Biochemist: How does a binder cover greasy leucines and isoleucines while satisfying the polar groups around them? That is the problem at this site on a DRBM domain-containing protein from Polyporales.

The target sequence is MSLNDGTVALNNLLQQKNQLTLLSWEESRSGPHHAPLWTSICKINGQEIARGTGAAKYLARDMAAKAAHEYLTQAAAGQ

The starting nanobody, numbered sequentially rather than by antibody convention, is QVQLQESGGGLVQPGGSLRLSCAASGREASTLPNSWFRQAPGKEREFVAVAIFQLGLFFYADSVQGRFTVSRDDAKNTVYLQMNSLKPEDTAVYYCAIKKFKGGRWTVEYWGQGTQVTVSS

Predicted starting complex, target first:
Amino acid sequence: MSLNDGTVALNNLLQQKNQLTLLSWEESRSGPHHAPLWTSICKINGQEIARGTGAAKYLARDMAAKAAHEYLTQAAAGQ
Amino acid sequence: QVQLQESGGGLVQPGGSLRLSCAASGREASTLPNSWFRQAPGKEREFVAVAIFQLGLFFYADSVQGRFTVSRDDAKNTVYLQMNSLKPEDTAVYYCAIKKFKGGRWTVEYWGQGTQVTVSS
């Protein structure tokens, strides 16, 4: 079992702001059957703000979620 | 280039309300102001609020969450900060700003001139 640190962080941020319902995902699989590549696109209000890739869906989603979390938290930074 | 002008500051009693305005003008004033900062005497400037209008997301500093609200009027290129339940610790010069996401980072491109808000008994 792996920890989904990025997904947890993003969900907590949006839940604290009562905006979790704006979050949605678009996910796809590509590449050969024995070496698949997953792509996860993190969307807020229907617009992509980050994406990630990985050998498994949860890895791709966690990568995208970490990037989305940084995008949102940095927007609220002082500089 | 863009010029930002805040207005609406003043003296108010604790528990009162003020609405600040920030108007953008200039040659490239198609981008609305989207953030507010404040600086109290002897302190560093601190974040107050940011709006990512296209996503419908608003973030507020913990100290103002639930009391301050950002809104806009696109026709006037103006953004507002509604400040309710004001406390003496809200006393500061308030600055609006335009933050943009470029090269993987949010950065402030333009700062306003500032407007003084004083909350005193």
């Amino acid at each position: 079992m792996s920890l989904n640190d990025g997904t947890v962080a993003l969900n907590n941020l949006l839940q604290q702001k009562n905006q979790l319902t704006l979050l949605s995902w678009e996910e796809s699989r590509s590449g050969p059957h024995h070496a698949p590549l997953w792509t996860s696109i993190c969307k807020i209000n229907g617009q992509e703000i980050a994406r990630g890739t990985g050998a498994a869906k949860y890895l791709a989603r966690d990568m995208a979620a970490k990037a989305a979390h940084e995008y949102l938290t940095q927007a609220a930074a002082g500089q | 280039q863009v010029q930002l002008q805040e207005s609406g500051g003043g003296l108010v009693q604790p528990g009162g309300s003020l609405r600040l305005s920030c108007a953008a003008s200039g040659r490239e004033a198609s981008t609305l102001p989207n953030s507010w900062f404040r600086q109290a005497p002897g302190k560093e400037r601190e974040f107050v609020a940011v709006a990512i209008f296209q996503l419908g997301l608003f973030f507020y500093a913990d100290s103002v969450q639930g009391r301050f609200t950002v809104s806009r009027d696109d026709a006037k290129n103006t953004v507002y900060l509604q400040m309710n339940s004001l406390k003496p610790e809200d006393t500061a010069v308030y600055y609006c700003a335009i933050k943009k996401f470029k090269g993987g980072r949010w950065t402030v491109e333009y700062w306003g001139q500032g407007t003084q808000v004083t909350v005193s008994s």

Structural biologist: All structures and binding outcomes here are computed, not measured. Each candidate is compared with the parent sequence, the best design so far.

Biochemist: Is L55Y/L57N/F58H/W106V a gain or a loss for binding?

Structural biologist: A large predicted loss. In the parent sequence, CDR2 residues L55 and L57 cover the target's I44, while CDR3 residue W106 lies against target Y71, Q74 and A75. The candidate has no reliable placement, so lost hydrophobic cover is only an inference.

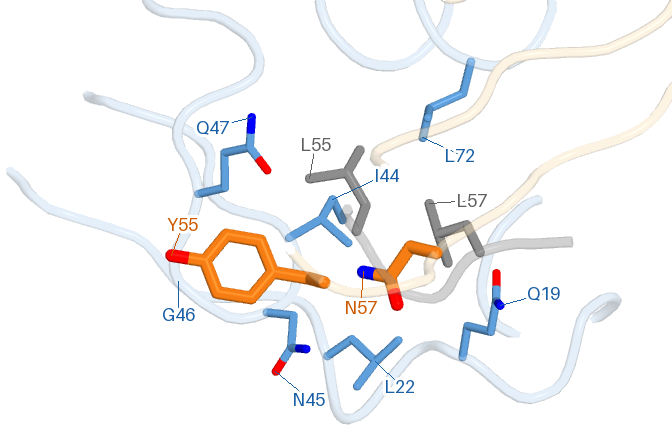
L55Y/L57N near target L22, I44, Q47 and L72, with old side chains gray, new ones orange and target residues blue. These views use one predicted model apiece and draw its polar contacts as dashes; the text follows the consensus of the predictions, so the two can differ.

Biochemist: Does F58Y/F101V improve affinity?

Structural biologist: Yes, predicted affinity improves. F58 only grazes the target's Q19, whereas Y58 makes a backbone hydrogen bond to it. The smaller V101 still meets target Y71, and binder L57 and R105 gain contact with target L14 and Q74, respectively. Both replacements carry forward, their effects unseparated.

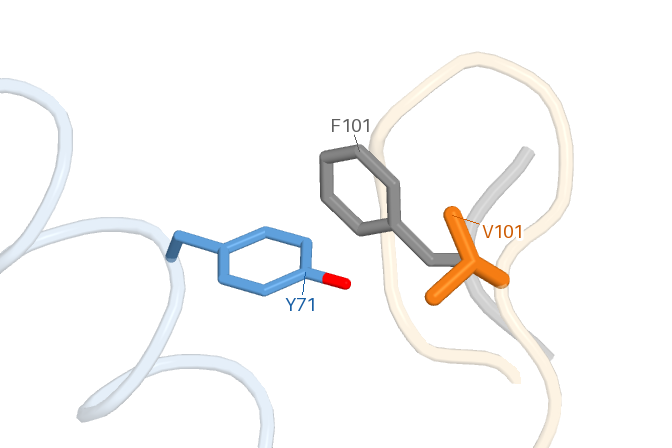
F101V beside target Y71.

Biochemist: Evaluate I52F/Q54N: better, worse or equivalent?

Structural biologist: A better binder, as modelled. I52 scarcely reaches the target, but F52 rests on its helical Y71, L72 and A75, plausibly filling a gap. N54 gives up glutamine's side-chain contacts with target Q47 but keeps backbone bonds to target N45 and Q47. Binder Y58 shifts its bond to target K17. Both replacements join the parent sequence.

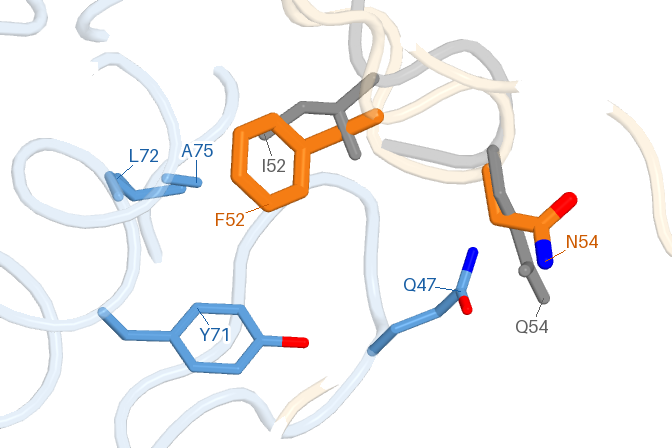
I52F/Q54N with target Q47, Y71, L72 and A75.

Biochemist: After F52L/L55V/F59H/V101I, how well does it bind?

Structural biologist: Much less well, by prediction, with no dependable pose. The parent's F52, L55 and F59 all touch hydrophobic groups, F59 reaching the target's L13 and L72. Smaller or more polar side chains may cover them poorly.

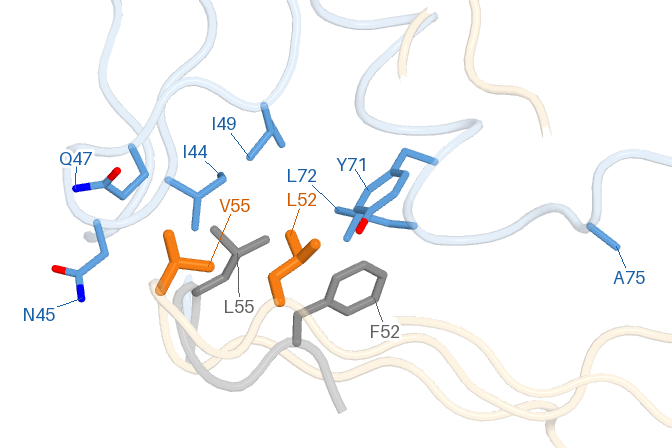
F52L/L55V near target I44, I49, Y71 and L72.

Biochemist: Would F52Y/N54L/Y58F/R105K hold the target more firmly?

Structural biologist: No, the computed hold is far weaker. Y52 could bring a hydroxyl into a nonpolar contact, but without a trustworthy complex, the cause stays open.

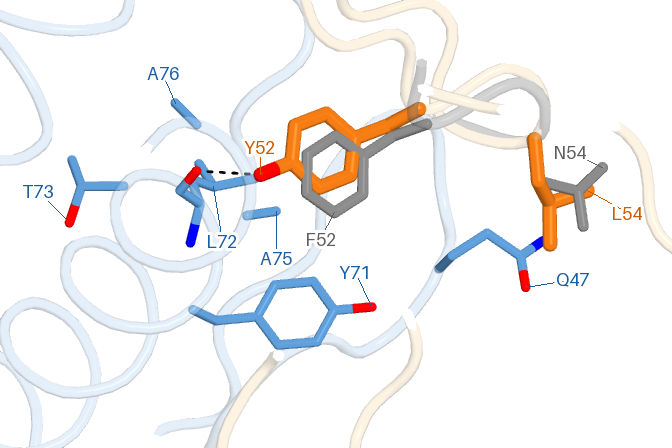
F52Y/N54L near target Q47, Y71, L72 and A75.

Biochemist: Is L57W/R105T likely to make it stickier?

Structural biologist: No, it is predicted to be far less sticky. The parent's L57 nestles among target L14, Q19, I44 and L72, where tryptophan may be too bulky. However, R105, which rests on target Q74, also changes, and the candidate's placement is uncertain.

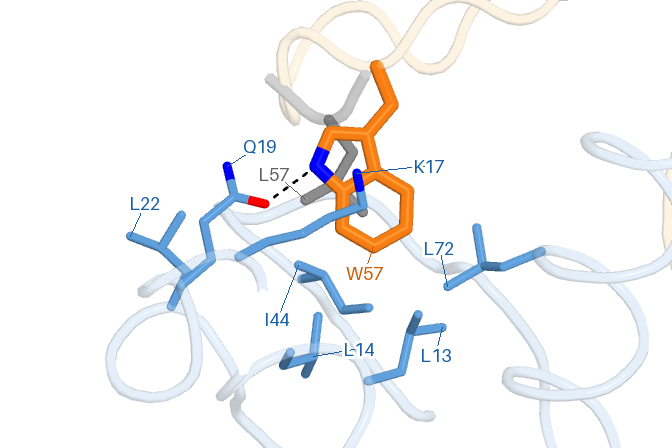
L57W among target L14, Q19, I44 and L72.

Biochemist: Is F52L/N54D a gain or a loss?

Structural biologist: Seemingly a wash in the predictions, so the parent sequence stays. L52 retains only target A75 of the ring's three partners, while D54 preserves both backbone bonds. Aspartate resembles asparagine in shape, and the ring at 52 appears dispensable in this pairing.

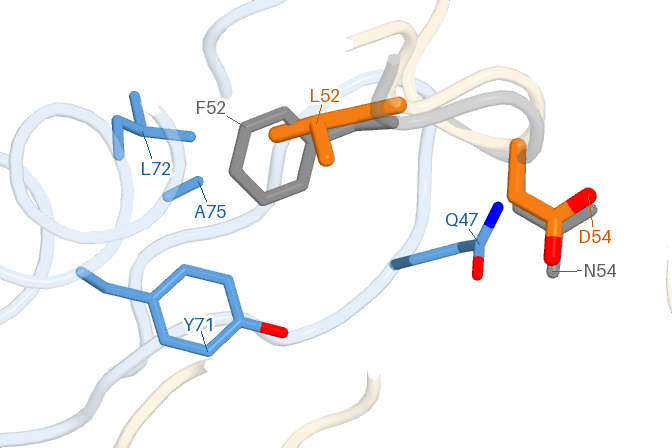
F52L/N54D with target Q47, Y71, L72 and A75.

Biochemist: Does N54Y/R105A improve affinity?

Structural biologist: No, computed affinity drops sharply. Y54 gains a hydrogen bond to target Y71 but loses the backbone bond to target Q47, and A105 hardly reaches target Q74. Binder Y58 also releases target K17. One new bond apparently cannot compensate.

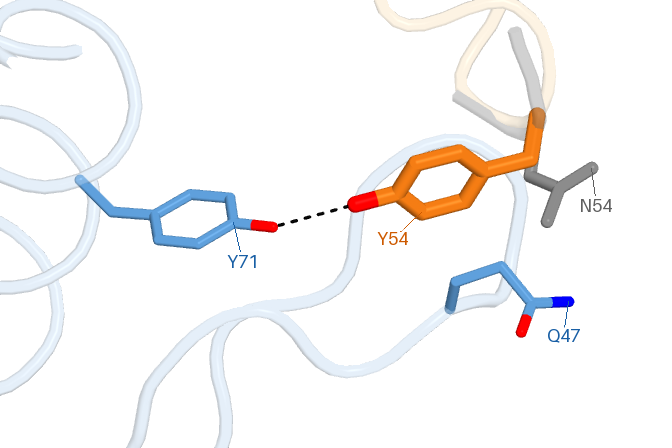
N54Y with target Q47 and Y71.

Biochemist: How do you rate N54T/G56S/R105Q/W106V?

Structural biologist: A much worse binder, as modelled. W106 offers a broad ring and a hydrogen bond to the target's Y71 backbone; valine merely touches target Q74, which Q105 only brushes. T54 loses its bond to target N45, while S56 bonds there instead of to target Q19. Losing tryptophan is a plausible cause, though not an isolated one.

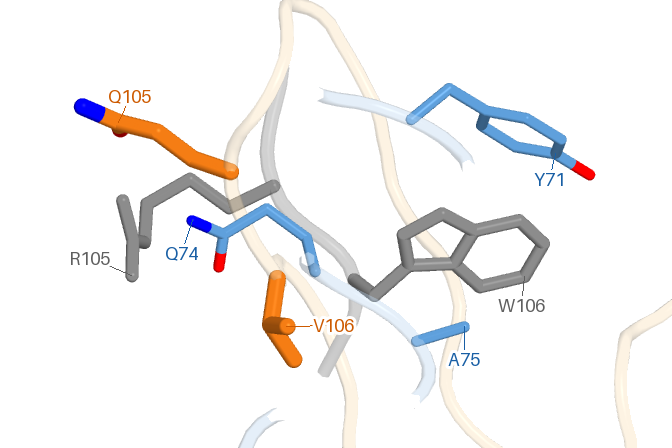
R105Q/W106V beside target Y71, Q74 and A75.

Biochemist: How well does L55Y/G56S/K99W/R105Q bind?

Structural biologist: Far less well, the prediction suggests, and no convincing complex emerges. The parent's K99 donates hydrogen bonds to the target backbone at A75 and A77, around a helix end, a job rigid tryptophan may do poorly.

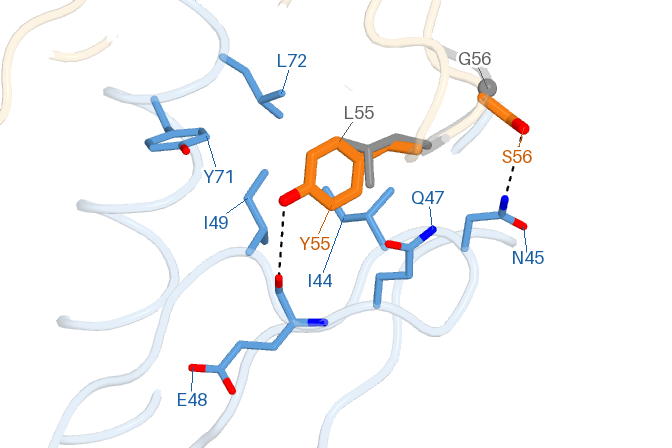
L55Y/G56S near target I44, N45, Q47 and I49.

Biochemist: Would L55N/F59M grip more firmly?

Structural biologist: No, much less firmly in the model. N55 bonds to the target backbone at I44 and Q47 but abandons leucine's packing against target Q47 and I49, and neighbouring N54 loses both backbone bonds. M59 trades target K17 for A76. The new polar bonds seem a poor exchange.

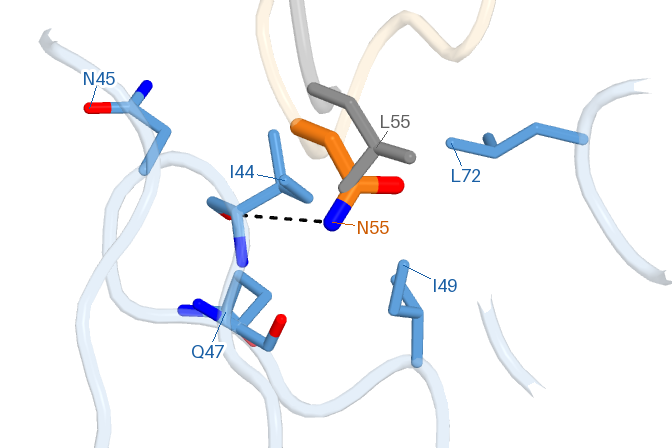
L55N with target I44, N45, Q47 and I49.

Biochemist: Is F52R/G56L/Y58Q/W106F likely to be stickier?

Structural biologist: No, expected binding is far weaker, with no credible pose. Arginine may put charge against the hydrophobic helix face, and phenylalanine lacks the ring NH that W106 offers the target backbone.

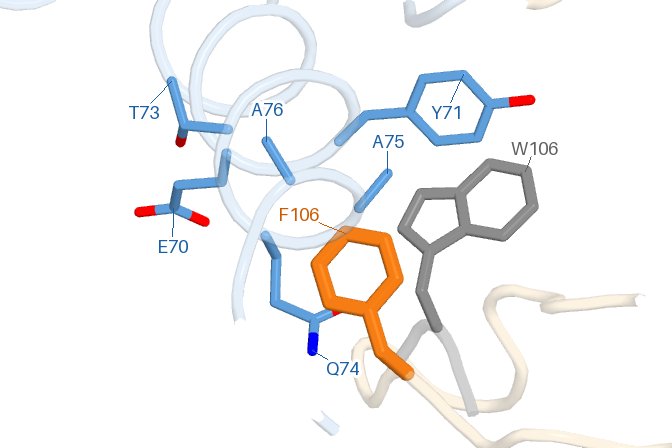
W106F, laid onto the parent's pose, near target Y71, Q74 and A75.

Biochemist: Is N54F/R105Y a gain or a loss?

Structural biologist: A large computed loss. Y105 still contacts target Q74, but F54 only skims target N45 and Q47, without either backbone bond. Binder F52 also loses target Y71, suggesting that CDR2 sits differently.

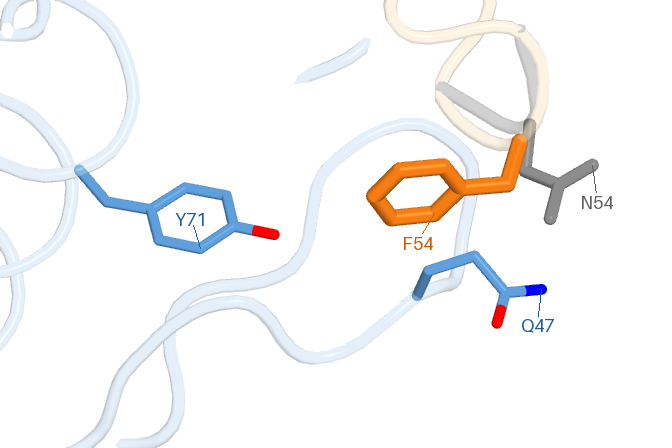
N54F near target Q47 and Y71.

Biochemist: Does A29S/T31R/N54P/Y58S raise affinity?

Structural biologist: No, predicted affinity drops. CDR1 positions 29 and 31 make no lasting contact before or after, and S58 keeps the backbone bond to target K17. P54 loses the bond to target Q47, consistent with proline's missing backbone NH.

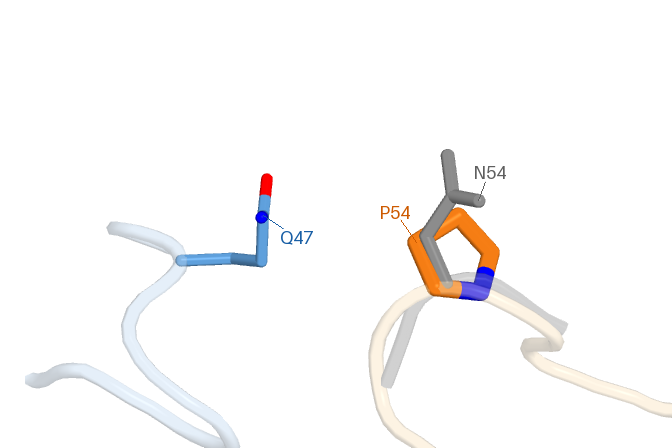
N54P beside target Q47.

Biochemist: Evaluate L55Q/V108P: better, worse or equivalent?

Structural biologist: Much worse, by prediction. Q55 still touches target I44 and I49, but its amide probably suits them less than leucine does, and binder N54 loses its bond to target Q47. Position 108 grazes target Q79 either way, though proline could alter CDR3's shape.

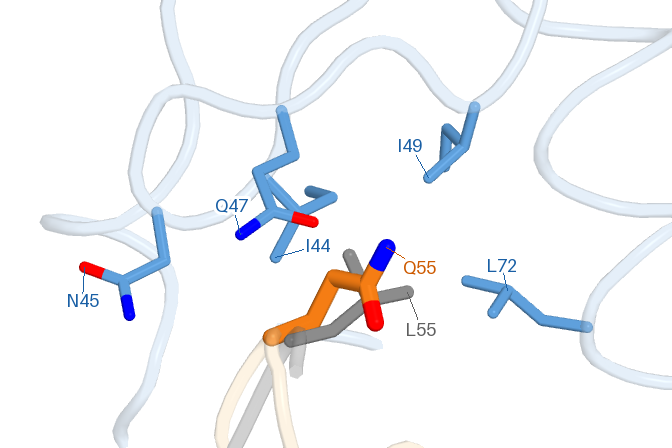
L55Q with target I44, Q47 and I49.

Biochemist: After N34H/L55F/G56L/V101Y, how well does it bind?

Structural biologist: Better than before, as computed. F55 spans target I44, Q47 and I49 and adds E48. L56 keeps glycine's backbone bond to target Q19 while reaching target L22 and N45. Y101 stays against target Y71, and position 34 remains without steady contact. Broader nonpolar cover plausibly outweighs a few lost contacts, including binder K99's bond to target A77. All four replacements carry forward.

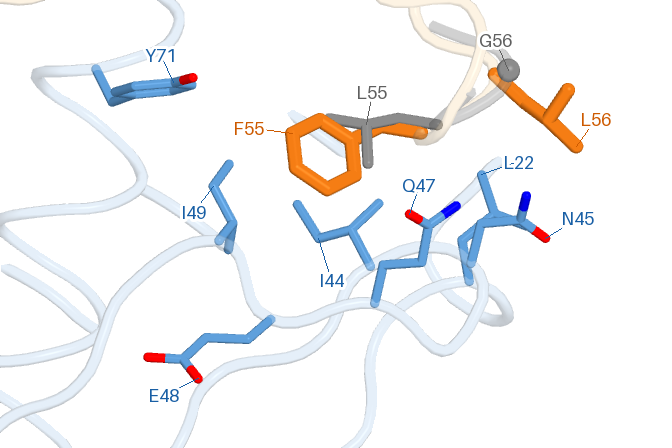
L55F/G56L with target L22, I44, N45, Q47, E48 and I49.

Biochemist: Would Y58L/G104S hold on more firmly?

Structural biologist: No, the predicted hold is far weaker. Local contacts don't explain it: L58 keeps the backbone bond to target K17, and position 104 still just brushes target Q74. Elsewhere, binder F55 cedes target I44 and Q47 to binder F53, hinting at a rearranged loop.

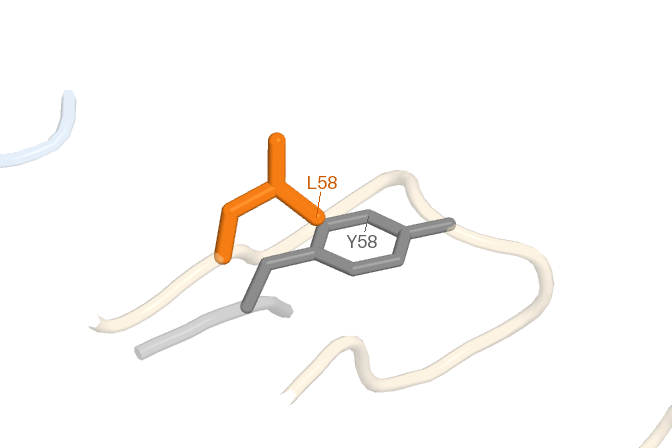
Y58L, with no target residue close enough to draw.

Biochemist: Which design is best overall?

Structural biologist: The one carrying N34H/I52F/Q54N/L55F/G56L/F58Y/F101Y. It has a confidently modelled interface and is predicted to bind far better than the start.

Its sequence is QVQLQESGGGLVQPGGSLRLSCAASGREASTLPHSWFRQAPGKEREFVAVAFFNFLLYFYADSVQGRFTVSRDDAKNTVYLQMNSLKPEDTAVYYCAIKKYKGGRWTVEYWGQGTQVTVSS

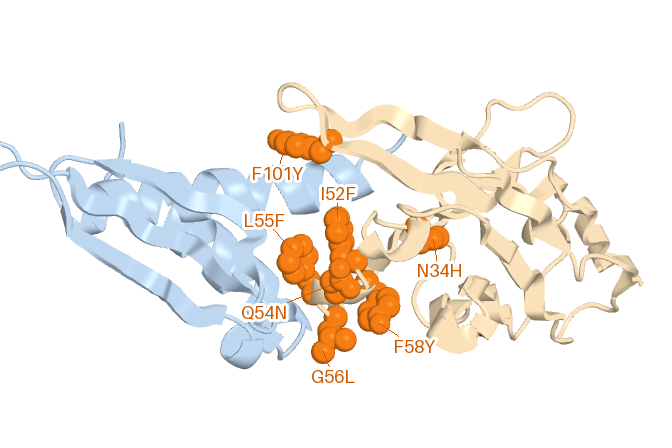
The final complex, with the target pale blue, the binder pale orange and side chains differing from the start as orange spheres.

Biochemist: What does this target want from a binder?

Structural biologist: The predictions favor a hydrophobic CDR2 secured by backbone hydrogen bonds. Binder F55 covers the target's strands around I44 and I49, L56 reaches target L22, and F52, L57 and F59 gather around target L72. Asparagine, or possibly aspartate, suits binder position 54, and tyrosine suits 58. In CDR3, the favored arrangement has aromatic Y101 and W106 against target Y71, with K99 and W106 donating hydrogen bonds to the target backbone.

The predictions disfavor candidates with polar side chains at binder position 55, tyrosine included, or rings at 54, and those replacing binder L57, F59, K99, R105 or W106. Every candidate combines replacements, so these are trends across combinations rather than effects of single residues.